Interviewer: A lysine sits in a loop near the N terminus of our target, the toxin RelE. The target sequence is: MEIKPYSIDFLEDVVEKDLAALPVTIESRIGKAIQARLRINPDKLGKPLSYKLKGYFSLRVGDYRIIYRIEIPEHKVLITAVGHRKEIYKRCKIVQF

The starting antibody Fv is: VH: QVQLQESGPGLVKPSETLSLTCTVSGFKHLFNTLHWVRQAPGKGLEWLGVIISYGEPYYNTPFTSRLTISVDTSKNQFSLKLSSVTAADTAVYYCAREKNYYFEHWGQGTLVTVSS VL: EIVLTQSPDFQSVTPKEKVTITCRASQSIDTDLHWYQQKPDQSPKLLIKHASTLQSGIPSRFSGSGSGTDFTLTINSLEAEDAATYYCQQSSTYPFTFGQGTKLEIK

Predicted complex (target, then binder):
């Protein structure tokens, strides 16, 4: 039985800002994590967030975090932020998704 | 603006390997989901397979023994190799980039003719 | 594997008529059905995504409907430039598959 993998989409700012700011080696690790974890089991492999980020998930990749939503009707993972653990949650609380 | 460009030899001899490259440009990161689709002259569209940057390919069942799809993620460059070709493999070969399970961007296509 | 059967295979139509093309899936695919237009010597062009959502830049005379197994592409008031071959494609499960195509000609 083939499991339908989730499609992956990105907010424009993630592409233009978050990913563009990463070293190539970090972007590679994030790409591999998305392929291995978020396309198959995004609801089980990421940690659900609470309070102001309720409805979002976080996936750890070393010192970096991938913040995302799961859009069930579209079978889609929407990446809303990528960044260093020390900065990412402050930025997400300021910028309402 | 996203652009896809197929390239490779247009003529391949029977029993040899067809080899094509698709280069994706106009996208700011290296994460892409890329499909290969072909169309024999006068015929319909045939899905060959898919690969995700940093991922493993998935092949349509009839092609699992002959088809190799790969990616050089650092170059945003996708490759197709089809071994042991016959005249039945003569077709226009397209690469297409997936968004949300549909093909929003297609290359122009490249005709590959299998002939002595 | 999910088989998509289009109807008709070929249709010759008069400009300004309403055209209906159907696509039937061999099993339920919910709304995971997309429509493409292909003109001679050109790449396919996305028209309708997810059964009924019109792609940006596509004229409003094109519409799609259906869910489950029966899907329809409609062209209200056919234009001469709509002469092309039309394909449905499912994305419910790998392998992705296409219908066999429907060729429209202008009378």
């Amino acid at each position: 039985m083939e499991i339908k993998p989730y499609s992956i989409d990105f907010l424009e700012d993630v592409v233009e800002k978050d990913l563009a700011a990463l070293p190539v080696t970090i972007e590679s690790r994030i790409g591999k994590a998305i392929q291995a974890r978020l396309r198959i089991n995004p609801d089980k492999l990421g940690k659900p967030l609470s309070y102001k980020l309720k409805g979002y998930f976080s996936l750890r990749v070393g010192d970096y975090r991938i913040i995302y939503r799961i859009e069930i009707p579209e079978h889609k993972v929407l990446i809303t932020a990528v960044g260093h653990r020390k900065e990412i949650y402050k930025r997400c609380k300021i910028v309402q998704f | 603006q996203v652009q896809l460009q197929e390239s490779g030899p247009g003529l391949v001899k029977p029993s040899e390997t067809l080899s094509l490259t698709c280069t994706v440009s106009g996208f700011k990161h290296l994460f892409n989901t890329l499909h290969w689709v072909r169309q024999a002259p006068g015929k319909g569209l045939e899905w060959l397979g898919v690969i995700i940057s940093y991922g493993e390919p998935y092949y349509n069942t009839p092609f699992t023994s002959r088809l190799t799809i790969s990616v050089d993620t650092s170059k945003n460059q996708f490759s197709l190799k089809l071994s042991s070709v016959t005249a039945a493999d003569t077709a226009v070969y397209y690469c297409a980039r997936e968004k949300n399970y549909y093909f929003e961007h297609w290359g122009q296509g490249t005709l590959v003719t299998v002939s002595s | 594997e999910i088989v998509l059967t289009q109807s008709p295979d070929f249709q010759s139509v008069t400009p300004k008529e309403k055209v209906t093309i159907t696509c039937r899936a061999s099993q339920s695919i919910d709304t995971d059905l997309h429509w493409y237009q292909q003109k001679p010597d050109q790449s396919p062009k996305l028209l309708i995504k997810h059964a009924s959502t019109l792609q940006s830049g596509i004229p409003s005379r094109f519409s799609g409907s259906g869910s489950g197994t029966d899907f329809t592409l409609t062209i209200n008031s056919l234009e001469a430039e709509d002469a092309a071959t039309y394909y449905c494609q499912q994305s419910s499960t790998y392998p992705f598959t296409f219908g066999q195509g429907t060729k429209l000609e202008i009378k």

Designer: Every structure and binding outcome here is a computer prediction, not a measurement. H: and L: mark the antibody's heavy and light chains, each numbered sequentially, and target residues have no prefix. The parent is the best design so far.

Interviewer: Does the first round, H:F31Y+L:S91G, make the antibody bind better?

Designer: These positions lie in CDR-H1 and CDR-L3, but the start has no reliable pose, so their contacts are unknown. No, predicted binding is worse. The variant cannot be placed either, leaving the cause open.

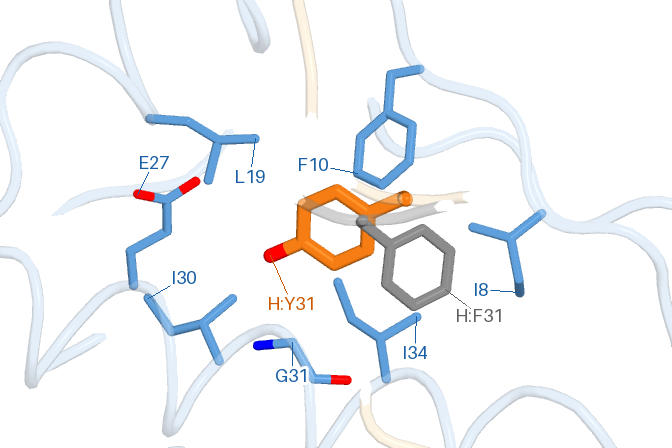
H:F31Y near F10, L19 and I34, with the old side chain gray, the new one orange and target residues blue. These views use one predicted model apiece and draw its polar contacts as dashes; the discussion ignores those that don't recur across predictions.

Interviewer: In which direction does H:E98D, in CDR-H3, push binding?

Designer: Downward, in the prediction. The acidic side chain gets shorter, but no dependable pose shows why that matters.

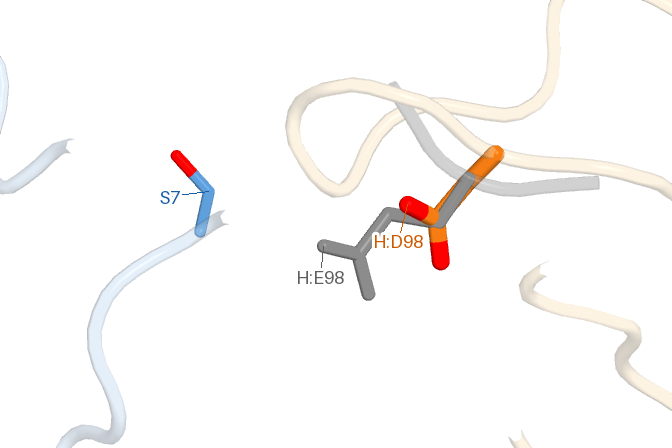
H:E98D beside target S7.

Interviewer: Does H:K28S, in CDR-H1, improve complementarity?

Designer: No, computed binding worsens. A positive charge goes, though the pose stays too uncertain to name a lost partner. The start remains the parent.

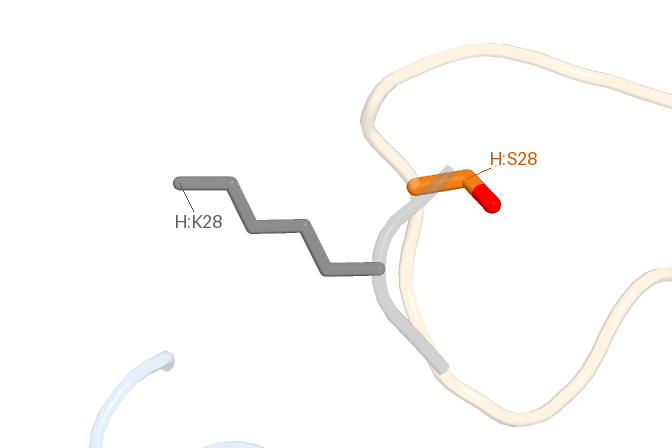
H:K28S, with the old binder laid onto the new pose and no target residue near enough to draw.

Interviewer: Does H:I52A+H:Y101H+L:S92A, spanning CDR-H2, CDR-H3 and CDR-L3, make it bind better?

Designer: Yes, predicted binding rises sharply, and this becomes the parent. In a now credible pose, H:H101 rests against K4, Y6, S7 and H75 and hydrogen-bonds to the H75 backbone. H:A52 grazes Q35 and R39, and L:A92 grazes K4. Isoleucine may have crowded the target helix, but this round cannot apportion credit.

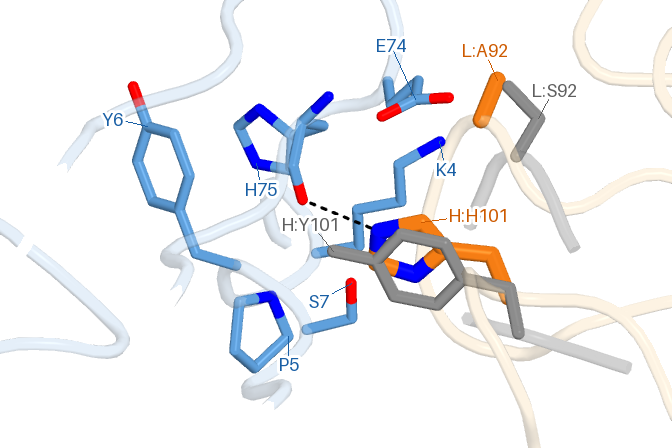
H:Y101H+L:S92A with target K4, Y6, S7 and H75.

Interviewer: Which way does H:N100F push binding?

Designer: This CDR-H3 asparagine hydrogen-bonds to S7. Replacing it sends modelled binding downward. Phenylalanine leans on K76 instead, and H:H101 shifts its backbone bond from H75 to P5. The ring probably fails to repay the lost polar contact.

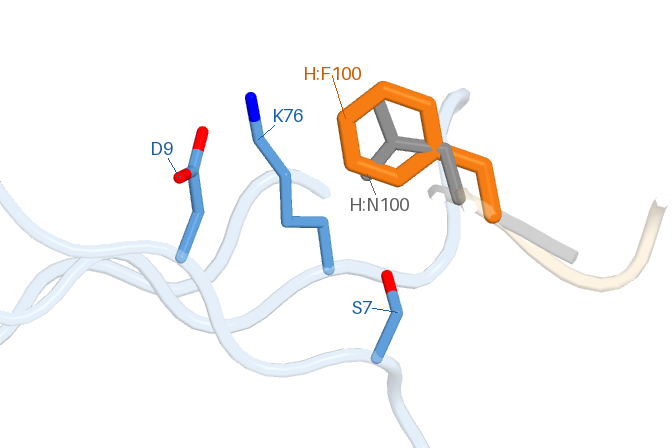
H:N100F among target S7, D9 and K76.

Interviewer: Does H:T33V improve the fit?

Designer: The CDR-H1 threonine only brushes R39. Yes, predicted binding improves, and the mutation is kept. Valine touches R39 just as lightly, so the benefit seems indirect. H:L30 gains E27, and H:F31 trades L19 and G31 for I8 and Q35, although the H:S53 backbone loses its bond to Q35.

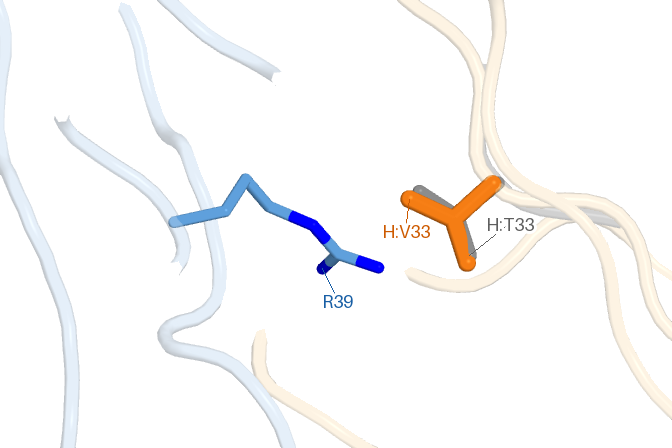
H:T33V beside target R39.

Interviewer: Does H:F31M+H:Y54W+L:S91H strengthen binding?

Designer: H:F31 lies against I8, F10, I34, Q35 and R39. In CDR-H2, H:Y54 covers G31, K32 and Q35, while the L:S91 backbone bonds to K4. No, computed binding is far worse. Methionine misses F10, tryptophan slides from Q35 toward S28, and L:D32 loses its salt bridge with K4, though L:H91 keeps the backbone bond. Any of those losses could contribute.

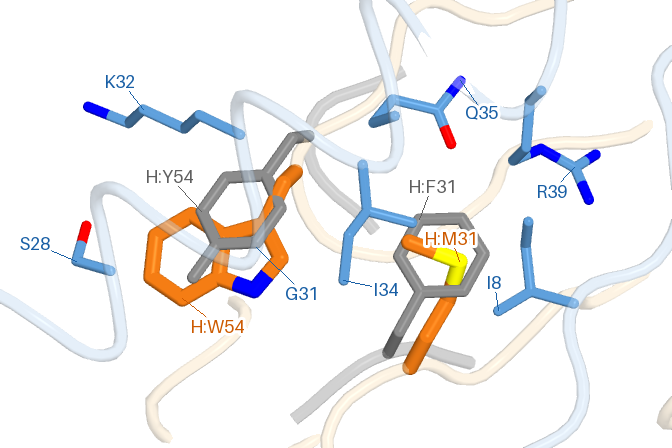
H:F31M+H:Y54W with target I8, S28, K32, I34 and Q35.

Interviewer: Where does H:L30K+H:H101Y take binding?

Designer: The leucine contacts L19, E27 and G31. The histidine meets K4 and S7 and bonds to the E74 and H75 backbones. Predicted binding stays about level, so the parent stands. Lysine finds no lasting partner, while tyrosine bonds to the P5, S7 and H75 backbones. The effects might cancel, or both be small.

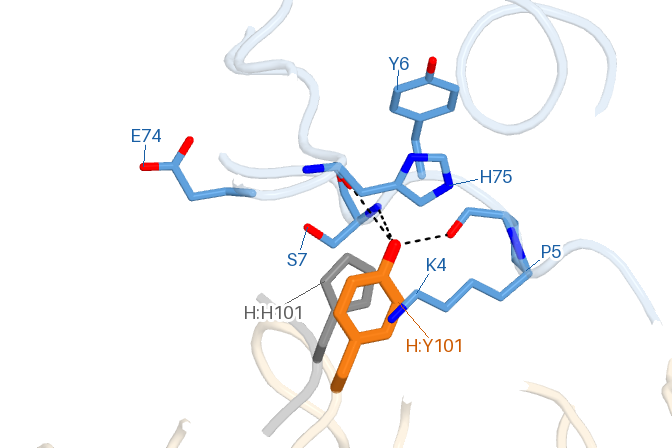
H:H101Y with target P5, S7, E74 and H75.

Interviewer: Does H:H101Y alone, replacing that same histidine, improve complementarity?

Designer: No, modelled binding is essentially unchanged, and histidine stays. Tyrosine makes the same backbone bonds as in the previous round, while H:Y58 loses E2 and L:T93 loses M1. Either ring seems to suit this spot, which also suggests H:L30K costs little.

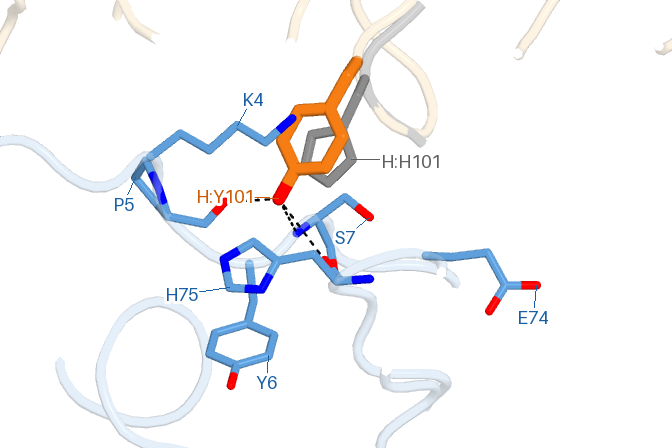
H:H101Y near target K4, Y6 and H75.

Interviewer: Does L:A92S make it bind better?

Designer: The alanine just skims K4. No, expected binding stays about the same, and alanine remains. Serine skims K4 too. Since restoring either this serine or H:Y101 changes little, H:I52A is the likeliest source of the fourth round's gain, though it is not isolated.

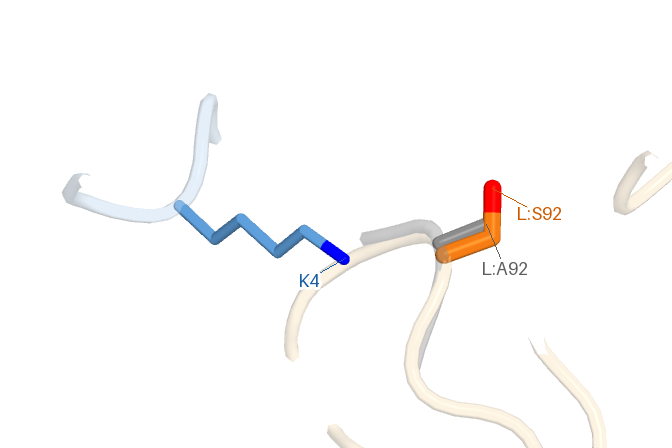
L:A92S beside target K4.

Interviewer: In which direction does H:K28N+H:L30D+H:F31V move things?

Designer: H:K28 lightly touches V15 and E27, H:L30 meets L19, E27 and G31, and H:F31 reaches I8, F10 and I34. Predicted binding falls steeply, and no trustworthy pose remains. Valine may underfill the hydrophobic patch and aspartate may repel E27, but the effects cannot be separated.

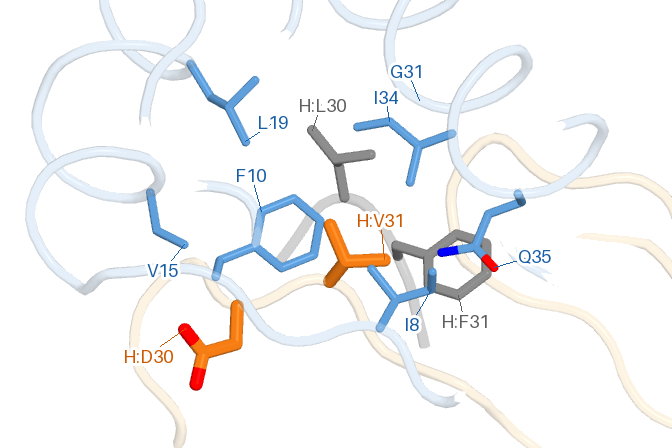
H:L30D+H:F31V with target F10, V15, L19 and I34.

Interviewer: Does H:F27M+L:S91R+L:Y94F improve the interface?

Designer: H:F27 rests on V15, the L:S91 backbone bonds to K4, and L:Y94 lies against K4 and P5. No, computed binding worsens. Methionine makes no stable contact, arginine only grazes K4, and L:F94 moves to E2. H:F31 also loses F10. A looser hold on both patches plausibly explains it.

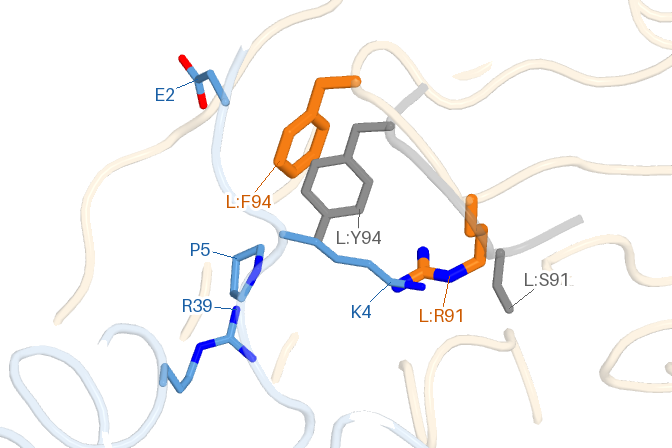
L:S91R+L:Y94F with target E2, K4 and P5.

Interviewer: Does H:N100T+L:Y94G give better binding?

Designer: In this parent H:N100 merely brushes S7, D9 and K76, while L:Y94 covers K4 and P5. No, it is predicted to bind far worse. Threonine skims S7 and E74, glycine hardly reaches E2, and H:H101 loses its E74 bond. Removing the ring probably leaves the target's N-terminal loop unsupported, though threonine may share the blame.

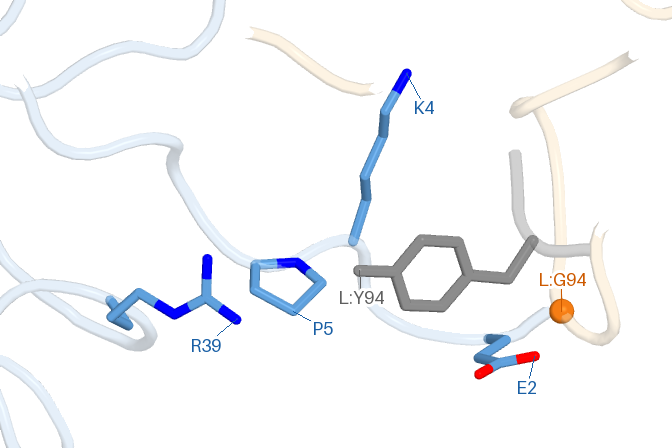
L:Y94G near target E2, K4 and P5.

Interviewer: Which way does H:H29I+H:H101Y push binding?

Designer: H:H29, in CDR-H1, sits against V15, and H:H101 holds the E74 and H75 backbones. Modelled binding goes upward, making this the parent. Tyrosine again bonds to P5, S7 and H75. Isoleucine scarcely touches Q35, but its neighbours shift: H:K28 meets E27, the H:L30 backbone bonds to Q35, and H:F31 trades I8, Q35 and R39 for L19. As tyrosine alone is neutral, isoleucine probably helps by reseating the loop, perhaps only alongside tyrosine.

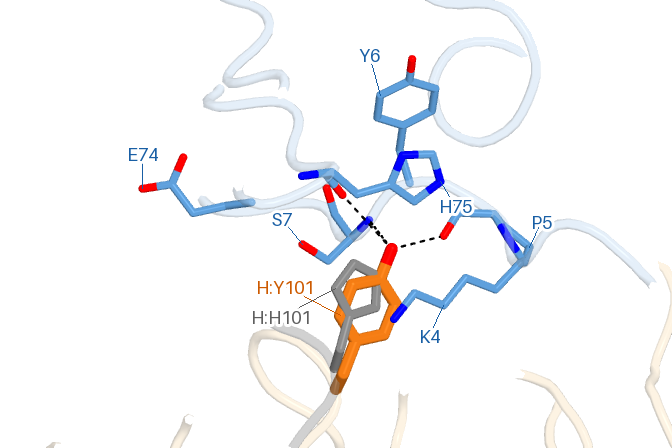
H:H101Y among target K4, P5, S7 and H75.

Interviewer: Does H:Y101S improve complementarity?

Designer: Besides making those backbone bonds, the tyrosine nestles against K4, S7 and H75. No, predicted binding worsens greatly. Serine offers only a hydrogen bond to K4 and appears too short to span the site.

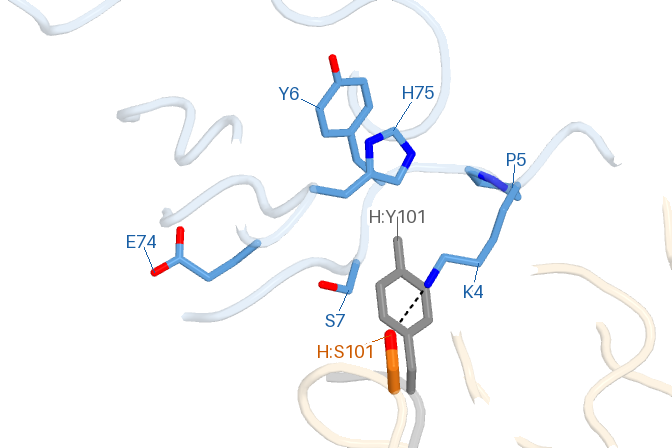
H:Y101S with target K4, S7 and H75.

Interviewer: Does H:N100R+H:Y101W+L:S91W make it bind better?

Designer: That replaces the light touch on S7, D9 and K76, the same tyrosine, and the serine whose backbone holds K4. No, computed binding is far worse, with no reliable pose. Three larger side chains may overcrowd the site, but there are no contacts to confirm it.

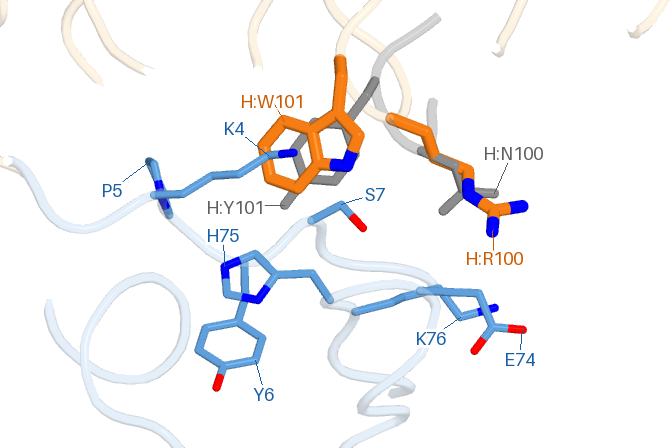
H:N100R+H:Y101W with target K4, S7, H75 and K76.

Interviewer: In which direction does H:Y54F+H:N100H+L:S91K push binding?

Designer: H:Y54 now rests on K32, H:N100 skims S7, D9 and K76, and L:S91 bonds to K4. Sharply downward, the prediction says. Yet phenylalanine meets G31 and K32, histidine bonds to S7 and touches K76, and lysine keeps the backbone bond. Those contacts don't explain the drop, though positive charge beside K4 is a possible cause.

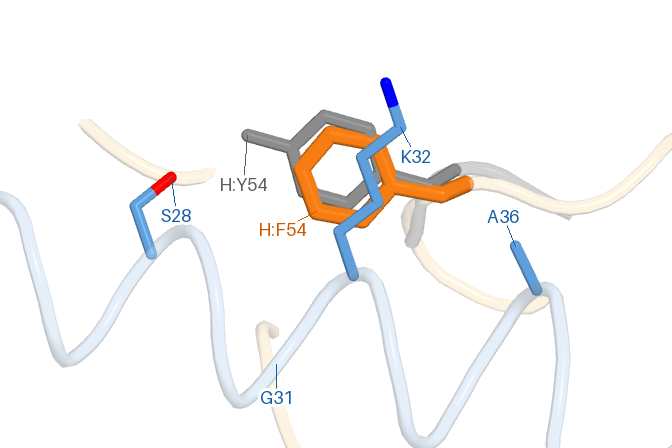
H:Y54F near target S28, G31, K32 and A36.

Interviewer: Which design comes out best overall?

Designer: The one carrying H:H29I+H:T33V+H:I52A+L:S92A, predicted to bind far better than the start, with a confidently modelled interface: VH: QVQLQESGPGLVKPSETLSLTCTVSGFKILFNVLHWVRQAPGKGLEWLGVIASYGEPYYNTPFTSRLTISVDTSKNQFSLKLSSVTAADTAVYYCAREKNYYFEHWGQGTLVTVSS VL: EIVLTQSPDFQSVTPKEKVTITCRASQSIDTDLHWYQQKPDQSPKLLIKHASTLQSGIPSRFSGSGSGTDFTLTINSLEAEDAATYYCQQSATYPFTFGQGTKLEIK

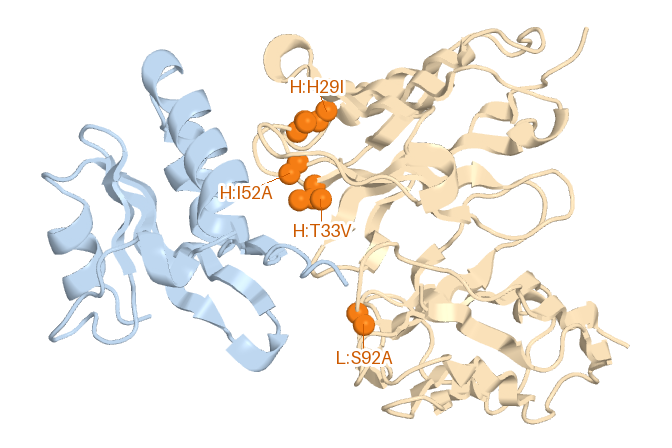
The final complex, with the target pale blue, the binder pale orange and side chains differing from the start as orange spheres.

Interviewer: So what does this target want from a binder?

Designer: The predictions favor a hold on two patches. On the helical face, they favor phenylalanine at H:31 against F10, L19, I30 and I34, lysine at H:28 pairing with E27, and a small residue at H:52 beside Q35 and R39. H:Y54 covers K32, and the H:L30 and H:N32 backbones bond to Q35. Isoleucine at H:29 and valine at H:33 seem to help indirectly.

Around K4, they favor tyrosine or histidine at H:101, rings that both pack and bond to target backbone. L:D32 supplies the opposing charge, L:S91 a backbone bond, and L:Y94 a ring over K4 and P5.

They disfavor serine at H:101, phenylalanine at H:100 and, in the starting design, H:E98D and H:K28S. Every variant replacing H:F31, H:Y54, L:S91 or L:Y94 also fares worse, though always with other mutations present, so keeping those residues is the cautious choice.